Antibody variants against peroxiredoxin-2

A phenylalanine on a helix was the landmark of this site on peroxiredoxin-2, a peroxide-reducing enzyme. The binder was an antibody Fv, and each trial made one mutation in the running best. All structures and binding effects here were computed, and only experiments could confirm them.

Target sequence: MAAGNAHIGKPAPDFQATAVVEGAFKEVKLSDYRGKYVVLFFYPLDFTFVCPTEIIAFSEHAEDFRKLGCEVLGVSVDSQFTHLAWINTPRKEGGLGPLNIPLLADVSRNLSHDYGVLKKDEGIAYSLSRWLEARQ

Starting design: VH: QVQLVQSGAEVKKPGASVKVSCKASGYNITDYTINWMRQAPGQGLEWMGWIDDIYGKATYADKFQGRVTFTLDTSISTAYMELSRLRSDDTAVYYCARGTGRYPNVFEYWGQGTLVTVSS VL: DVVMTQSPLSLPVTLGQPASISCRSSQSLQTYSGNEKLHWYLQKPGQSPQLLIYLASKRASGVPDRFSGSGSGTDFTLKISRVEAEDVGVYYCMQDFQFPPTFGQGTKLEIK

Modelled complex:
């Protein structure tokens, strides 16, 4: 059962991971979002030239999602230190700059595995979004 | 208690290199980053860059890119800053600093500083 | 880079009197959740910098409550309610909202 278990309309797999939130390290859990919808945006690796555009777009529209009761979280298998380095890199140099969404460190690969987005041979996530309802 | 103890003062000629050490104690070095700052005599503080202690990845301020190298020896809990092709305007006190666990860029602990003098 | 501008650059103060130091940034330092990524350090003569205030208004461990920070967005203030002899030194503001972190020029506080 290495494939993910997430399905629309069923309880989302629980998660707990260290995240970078506004330049700070913070533990983030699914229960922190009780009563909200959650978009988990998975991407393969930090410092790739394709992913920054999508992450930045989510960050720039984070308030629009929040008005709809939805929080956006970015996820890759990179550590919180790699996430912080990418955020601290200017956009003109391939970095993210300051973000309005958390980046979760899925070092264990458990989150990517549970949500069915892990490339088993490579140990990295597919670039995919998962839309969740966090149950109360 | 967290301590950062730096190597002693250095006098160098233009064109040489200098390597400053920063020995960390009182915490697990792999849980934190080390930042480097400098301060020219009578001047303010300037951030030079940082290195993460888990993966040894360094980020350098643009001004120093190509002249500075940050390295780590986790076996002796020591960070290093090497600055090459020294100029007289590199004369400064060099500091290592560590953030809080929660706020890696809020510098709670500082080394004592290392004066590097570059003179012809 | 974000430019940090302090005023005054030199601040002579009589013992026991209040002091106020201004720090202005070239762009807002406020995060989405309302945190201000602005920090204050004191460098006493012959010493390394020490953290005084973080996130604009939070005192670091061991910092006396005569030190307070305030402000938001681009304008920040450090206040000392009653200056003591040990408060002599250079005060720096620093931002870490956008890398690289940048410091103000410093404000040298001296006793008249």
């Amino acid at each position: 059962m290495a494939a993910g278990n997430a399905h629309i309309g069923k309880p989302a797999p629980d998660f707990q991971a260290t995240a970078v939130v506004e330049g700070a390290f913070k533990e983030v859990k699914l229960s922190d979002y009780r009563g909200k919808y959650v978009v988990l945006f998975f991407y393969p690796l930090d410092f790739t030239f394709v992913c920054p555009t999508e992450i930045i777009a989510f960050s720039e529209h984070a308030e629009d999602f929040r008005k709809l009761g939805c929080e956006v979280l970015g996820v890759s298998v990179d550590s919180q230190f790699t996430h912080l380095a990418w955020i601290n890199t200017p956009r003109k140099e391939g970095g993210l700059g300051p973000l309005n969404i958390p980046l979760l460190a899925d070092v264990s690969r458990n989150l990517s595995h549970d949500y069915g987005v892990l490339k088993k041979d490579e140990g990295i996530a597919y670039s995919l979004s998962r839309w969740l309802e966090a149950r109360q | 208690q967290v301590q950062l103890v730096q190597s002693g003062a250095e006098v160098k000629k233009p064109g040489a290199s200098v390597k400053v050490s920063c020995k960390a104690s009182g915490y697990n070095i792999t849980d934190y980053t080390i930042n480097w700052m400098r301060q020219a005599p009578g001047q303010g503080l300037e951030w030079m860059g940082w290195i993460d202690d888990i993966y040894g990845k360094a980020t350098y301020a643009d001004k120093f890119q190509g002249r500075v190298t940050f390295t780590l020896d986790t076996s002796i809990s020591t960070a290093y800053m090497e600055l090459s092709r020294l100029r007289s305007d590199d004369t400064a006190v060099y500091y290592c600093a560590r953030g809080t666990g929660r706020y890696p860029n809020v510098f709670e602990y500082w080394g004592q500083g290392t004066l590097v003098t570059v003179s012809s | 880079d974000v430019v940090m501008t302090q005023s005054p650059l030199s601040l002579p103060v009589t013992l026991g009197q209040p002091a106020s130091i201004s720090c202005r940034s070239s762009q807002s330092l406020q995060t989405y959740s309302g945190n201000e990524k602005l920090h204050w350090y004191l460098q006493k003569p012959g010493q390394s910098p020490q953290l005084l205030i973080y996130l604009a208004s939070k005192r670091a461990s061991g910092v006396p409550d005569r030190f307070s920070g305030s402000g938001s967005g681009t304008d920040f203030t450090l206040k000392i309610s009653r200056v003591e002899a040990e408060d002599v030194g250079v005060y720096y503001c620093m931002q870490d909202f956008q890398f690289p972190p940048t410091f103000g020029q410093g404000t040298k506080l001296e006793i008249k």

The prefixes H: and L: mark the antibody's heavy and light chains, and target residues have no prefix. Numbering is sequential along each chain.

In the starting model, H:T33, H:D52 and H:I54 surrounded that phenylalanine, F81. The CDR-H3 loop lay against the strand carrying A24 and F25, CDR-L1 hydrogen-bonded to E22 in a loop, and CDR-L3 rested on N88 and P98.

Trial 1, H:R102W in CDR-H3, was predicted to bind far worse. The arginine had formed a main-chain hydrogen bond with the backbone of F25, although its positive charge lay near that of K26. Tryptophan removed the charge, but the variant could not be placed reliably on the target, so contacts did not explain the loss.

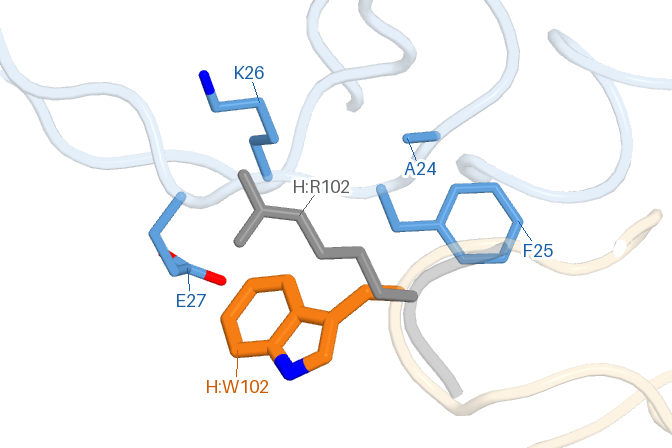
H:R102W beside A24, F25, K26 and E27, with the old side chain in gray, the new one in orange and target residues in blue. These views use one predicted model apiece and draw its polar contacts as dashes; the discussion ignores those that don't recur across predictions.

In trial 2, L:F99S in CDR-L3 was predicted to be very harmful. The phenylalanine had leaned on the helix at N88. Serine offered much less surface for packing, though the modelled complex was too uncertain to show what it did.

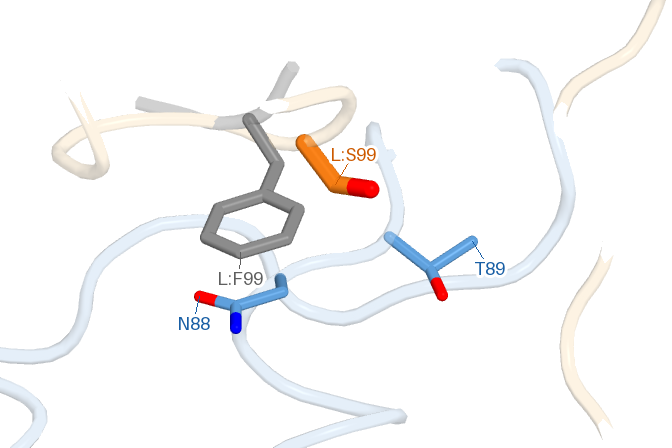
L:F99S with target residues N88 and T89.

Trial 3 made H:P104W in CDR-H3, and predicted binding was much worse. Proline had fitted against F25 and L84, and no dependable binding mode emerged with tryptophan. The large ring may have lacked room between strand and helix, or the loop may have needed proline's stiffness.

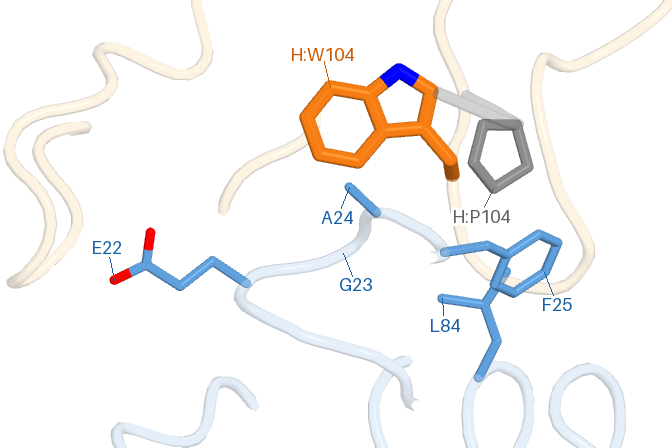
H:P104W laid onto the earlier design's pose, near E22, G23, A24, F25 and L84.

With H:R102L, trial 4 was predicted to bind far worse. Leucine, like tryptophan, removed the charge near K26 and left the antibody's position unresolved. Whether the backbone bond to F25 survived was unclear, but neither hydrophobic replacement suited the starting design.

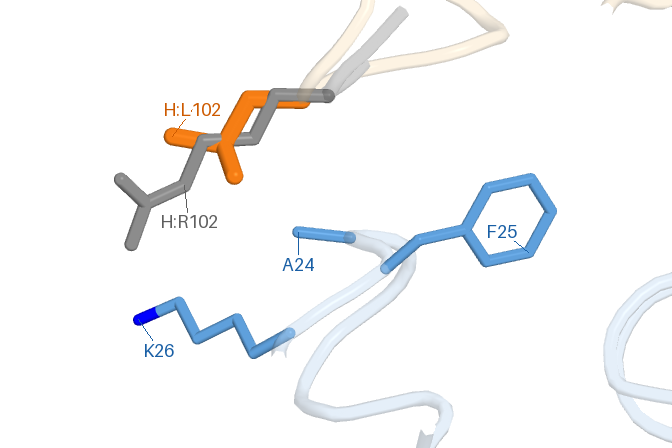
H:R102L next to A24, F25 and K26.

Trial 5, H:G101N in CDR-H3, was predicted to be strongly harmful. Glycine had only grazed F25, and the asparagine variant gave no trustworthy contacts. Glycine allows backbone angles that most residues resist, so the cost may have come from loop shape.

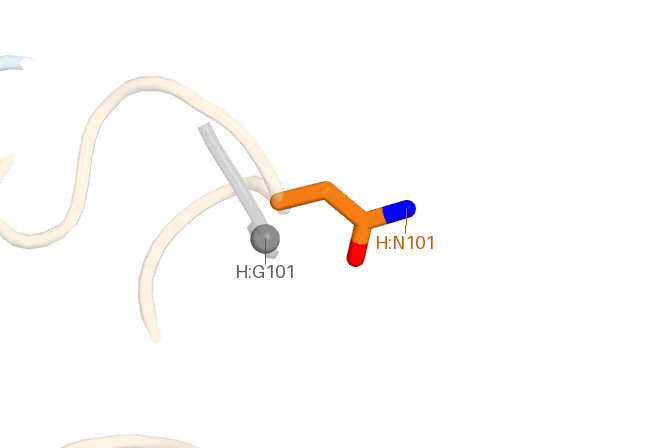
H:G101N, with no target residue close enough to be drawn.

H:D31V in CDR-H1, trial 6, was predicted to be harmless but brought no gain and was not kept. Aspartate and valine each just brushed F81, which suggested a peripheral position. Elsewhere, L:Y32 traded its backbone hydrogen bond to E22 for packing there and stopped packing against E63.

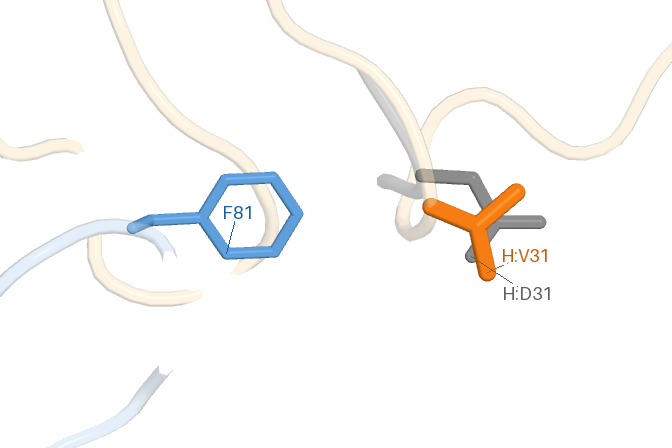
H:D31V near F81.

In trial 7, L:S33K in CDR-L1 was predicted to bind much worse. Serine had held E22 through both its backbone and its hydroxyl. Lysine offered a charge opposite to the glutamate's, yet the complex could not be modelled convincingly. A long, flexible side chain was probably a poor substitute for that close hydroxyl.

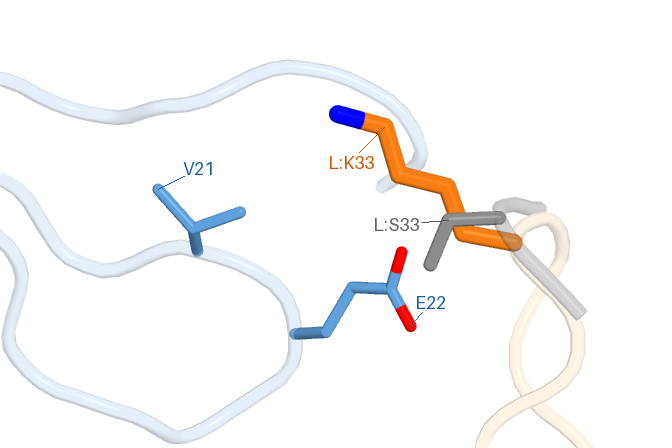
L:S33K beside V21 and E22.

Trial 8 introduced L:T31R in the same loop and was predicted to be very harmful. Threonine had both hydrogen-bonded to E22 and nestled against it, whereas the arginine variant had no reliable placement. As at L:S33, a close fit to E22 seemed to matter more than opposite charge.

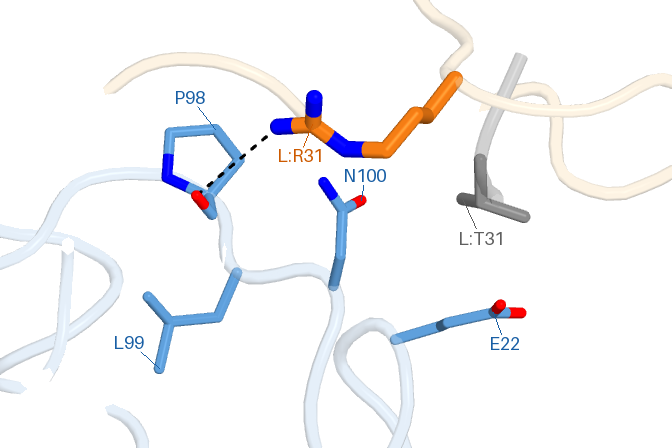
L:T31R with E22, P98, L99 and N100.

Trial 9, H:D53P in CDR-H2, was predicted to bind better and became the running best. Aspartate had made no consistent contact, while proline packed against F81. Its nonpolar ring suited an aromatic neighbour and may also have steadied the loop. Elsewhere, H:R102 no longer sat close to the like charge of K26, and L:Y32 lost its packing with E63.

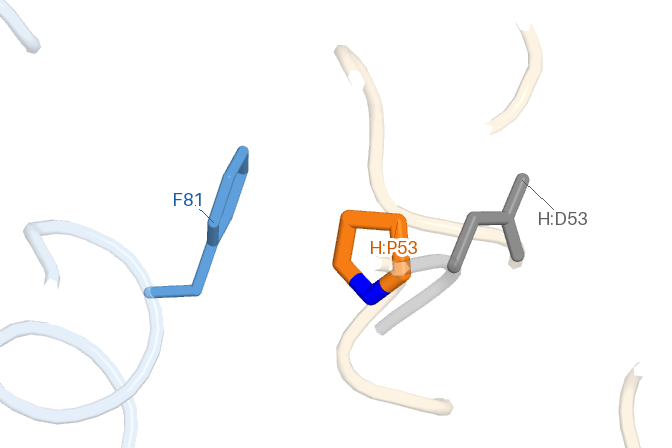
H:D53P next to F81.

In trial 10, H:K57F in CDR-H2 was predicted to be harmful relative to the new running best. Lysine had only skimmed F47, and phenylalanine settled against A85 instead. That added packing did not explain the decline, although the position may have preferred a flexible, polar side chain.

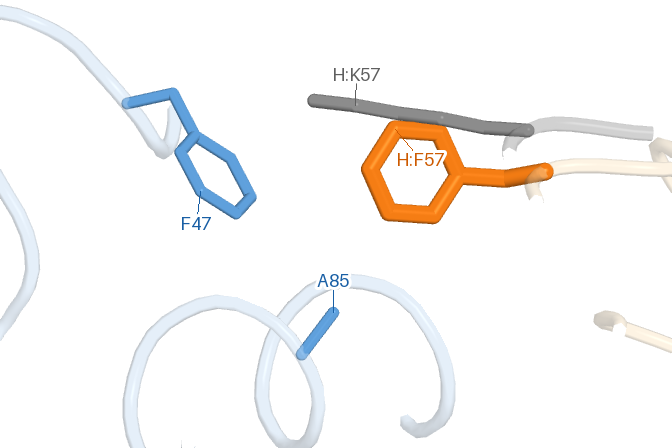
H:K57F with F47 and A85.

Predicted binding was worse with L:S33F in trial 11. Phenylalanine kept the backbone hydrogen bond to E22 and lay against V21, E22 and R66, but the side-chain bond to E22 was gone. L:Y32 gained a hydrogen bond to E63, while L:F97 lost contact with P98. The new contacts apparently did not repay those losses.

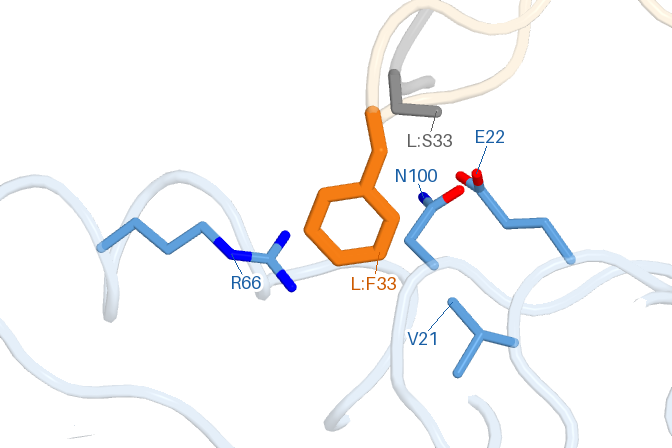
L:S33F among V21, E22, R66 and N100.

Trial 12 repeated H:R102W, now alongside H:D53P, and it was predicted to be harmless. Tryptophan preserved the backbone bond with F25 and added packing against F25 and K26, without a net gain, so arginine stayed. A main-chain bond can be made by many residues, which may explain the tolerance. The contrast with trial 1 suggested that this tolerance depended on H:P53.

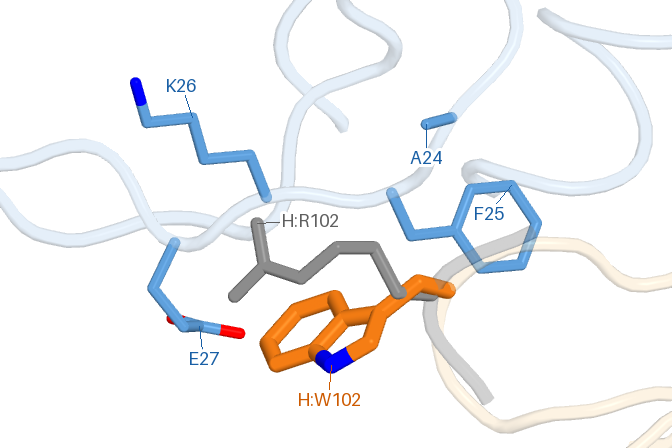
H:R102W with A24, F25, K26 and E27.

Trial 13, L:S33Y, was predicted to bind worse. Like phenylalanine, tyrosine kept the backbone bond to E22 and packed against V21, E22 and R66, and this time L:Y32 gained both packing and hydrogen bonding with E63. The tyrosine hydroxyl did not replace serine's bond to E22. Lysine, phenylalanine and tyrosine together pointed to a need for a short hydrogen-bond donor here.

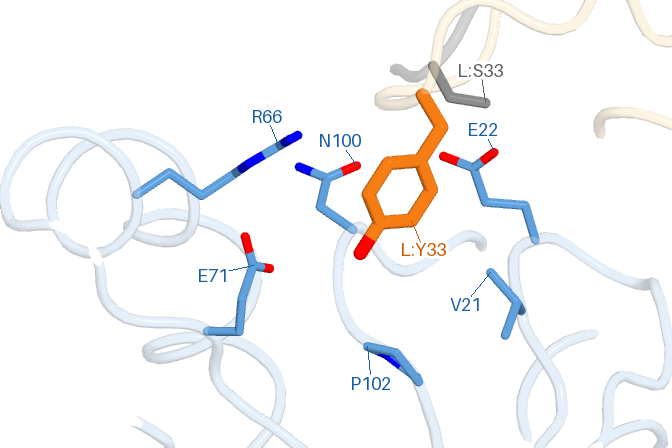
L:S33Y near V21, E22, R66 and neighbouring target residues.

L:F99S returned in trial 14, on the design carrying H:D53P, and was predicted to be harmful. Serine still touched N88 and formed a backbone hydrogen bond with it, so the contacts gave no clear reason. The drop was smaller than in trial 2, but both results suggested that the aromatic ring supplied something serine could not, perhaps broader packing or support for the loop.

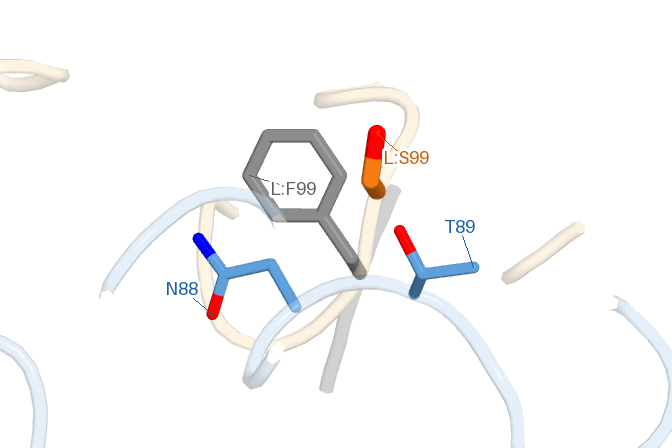
L:F99S beside N88 and T89.

In trial 15, L:P101Y in CDR-L3 was predicted to be helpful, and it joined H:D53P in the running best. Proline had made no lasting contact with the target, whereas tyrosine packed against N88 and hydrogen-bonded to it. The gain plausibly came from a side chain long enough to reach the helix, with a hydroxyl suited to a polar asparagine.

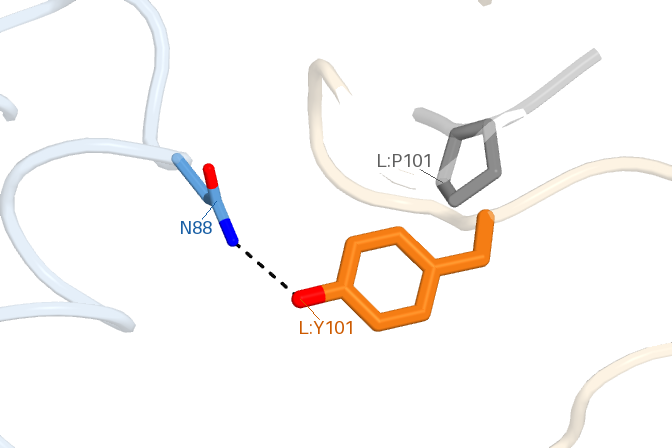
L:P101Y next to N88.

Trial 16, H:Y55K in CDR-H2, was predicted to bind about as well as the running best and was not carried forward. Tyrosine had hydrogen-bonded to R109 and the backbone of V77 while resting on D78 and S79. Lysine gave these up and put a positive charge near R109. The contacts did not explain why this cost so little.

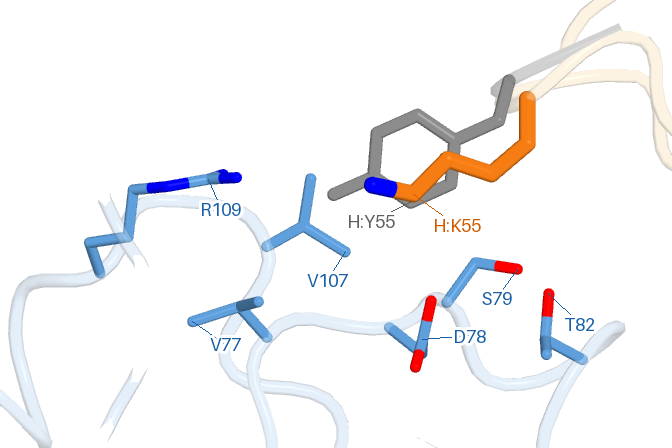
H:Y55K with V77, D78, S79, T82, V107 and R109.

The best design overall carried H:D53P and L:P101Y. It was predicted to bind far better than the start, and its interface was modelled with moderate confidence.

Final design: VH: QVQLVQSGAEVKKPGASVKVSCKASGYNITDYTINWMRQAPGQGLEWMGWIDPIYGKATYADKFQGRVTFTLDTSISTAYMELSRLRSDDTAVYYCARGTGRYPNVFEYWGQGTLVTVSS VL: DVVMTQSPLSLPVTLGQPASISCRSSQSLQTYSGNEKLHWYLQKPGQSPQLLIYLASKRASGVPDRFSGSGSGTDFTLKISRVEAEDVGVYYCMQDFQFPYTFGQGTKLEIK

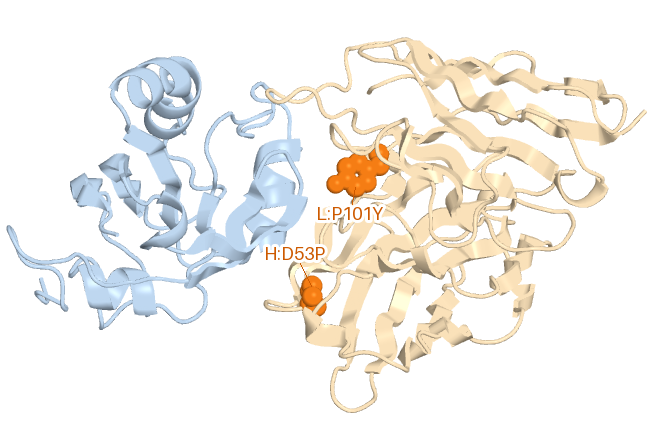
The whole final complex, with the target in pale blue, the binder in pale orange and the side chains that differ from the start as orange spheres.

Against this target, the predictions favored close packing along the helix from F81 to N88. F81 was best served by proline at H:53 alongside H:T33, H:D52 and H:I54, with H:W50 covering L84 and A85. N88 favored aromatic partners, with phenylalanine at L:99 and a hydrogen-bonding tyrosine at L:101. E22 preferred the short hydroxyl side chains of L:T31 and L:S33. Along F25, the models favored keeping the compact H:G101 and H:P104 around the backbone bond from H:102, a position that accepted tryptophan only once H:P53 was present.

The predictions argued against long, positive side chains beside E22, aromatic rings at L:33 or H:57, serine at L:99, and added bulk at H:101 or H:104. The replacements tried at H:31 and H:55 made little difference. Predicted gains came where a position with no consistent contact was given a side chain that met F81 or N88, residues its neighbours already held.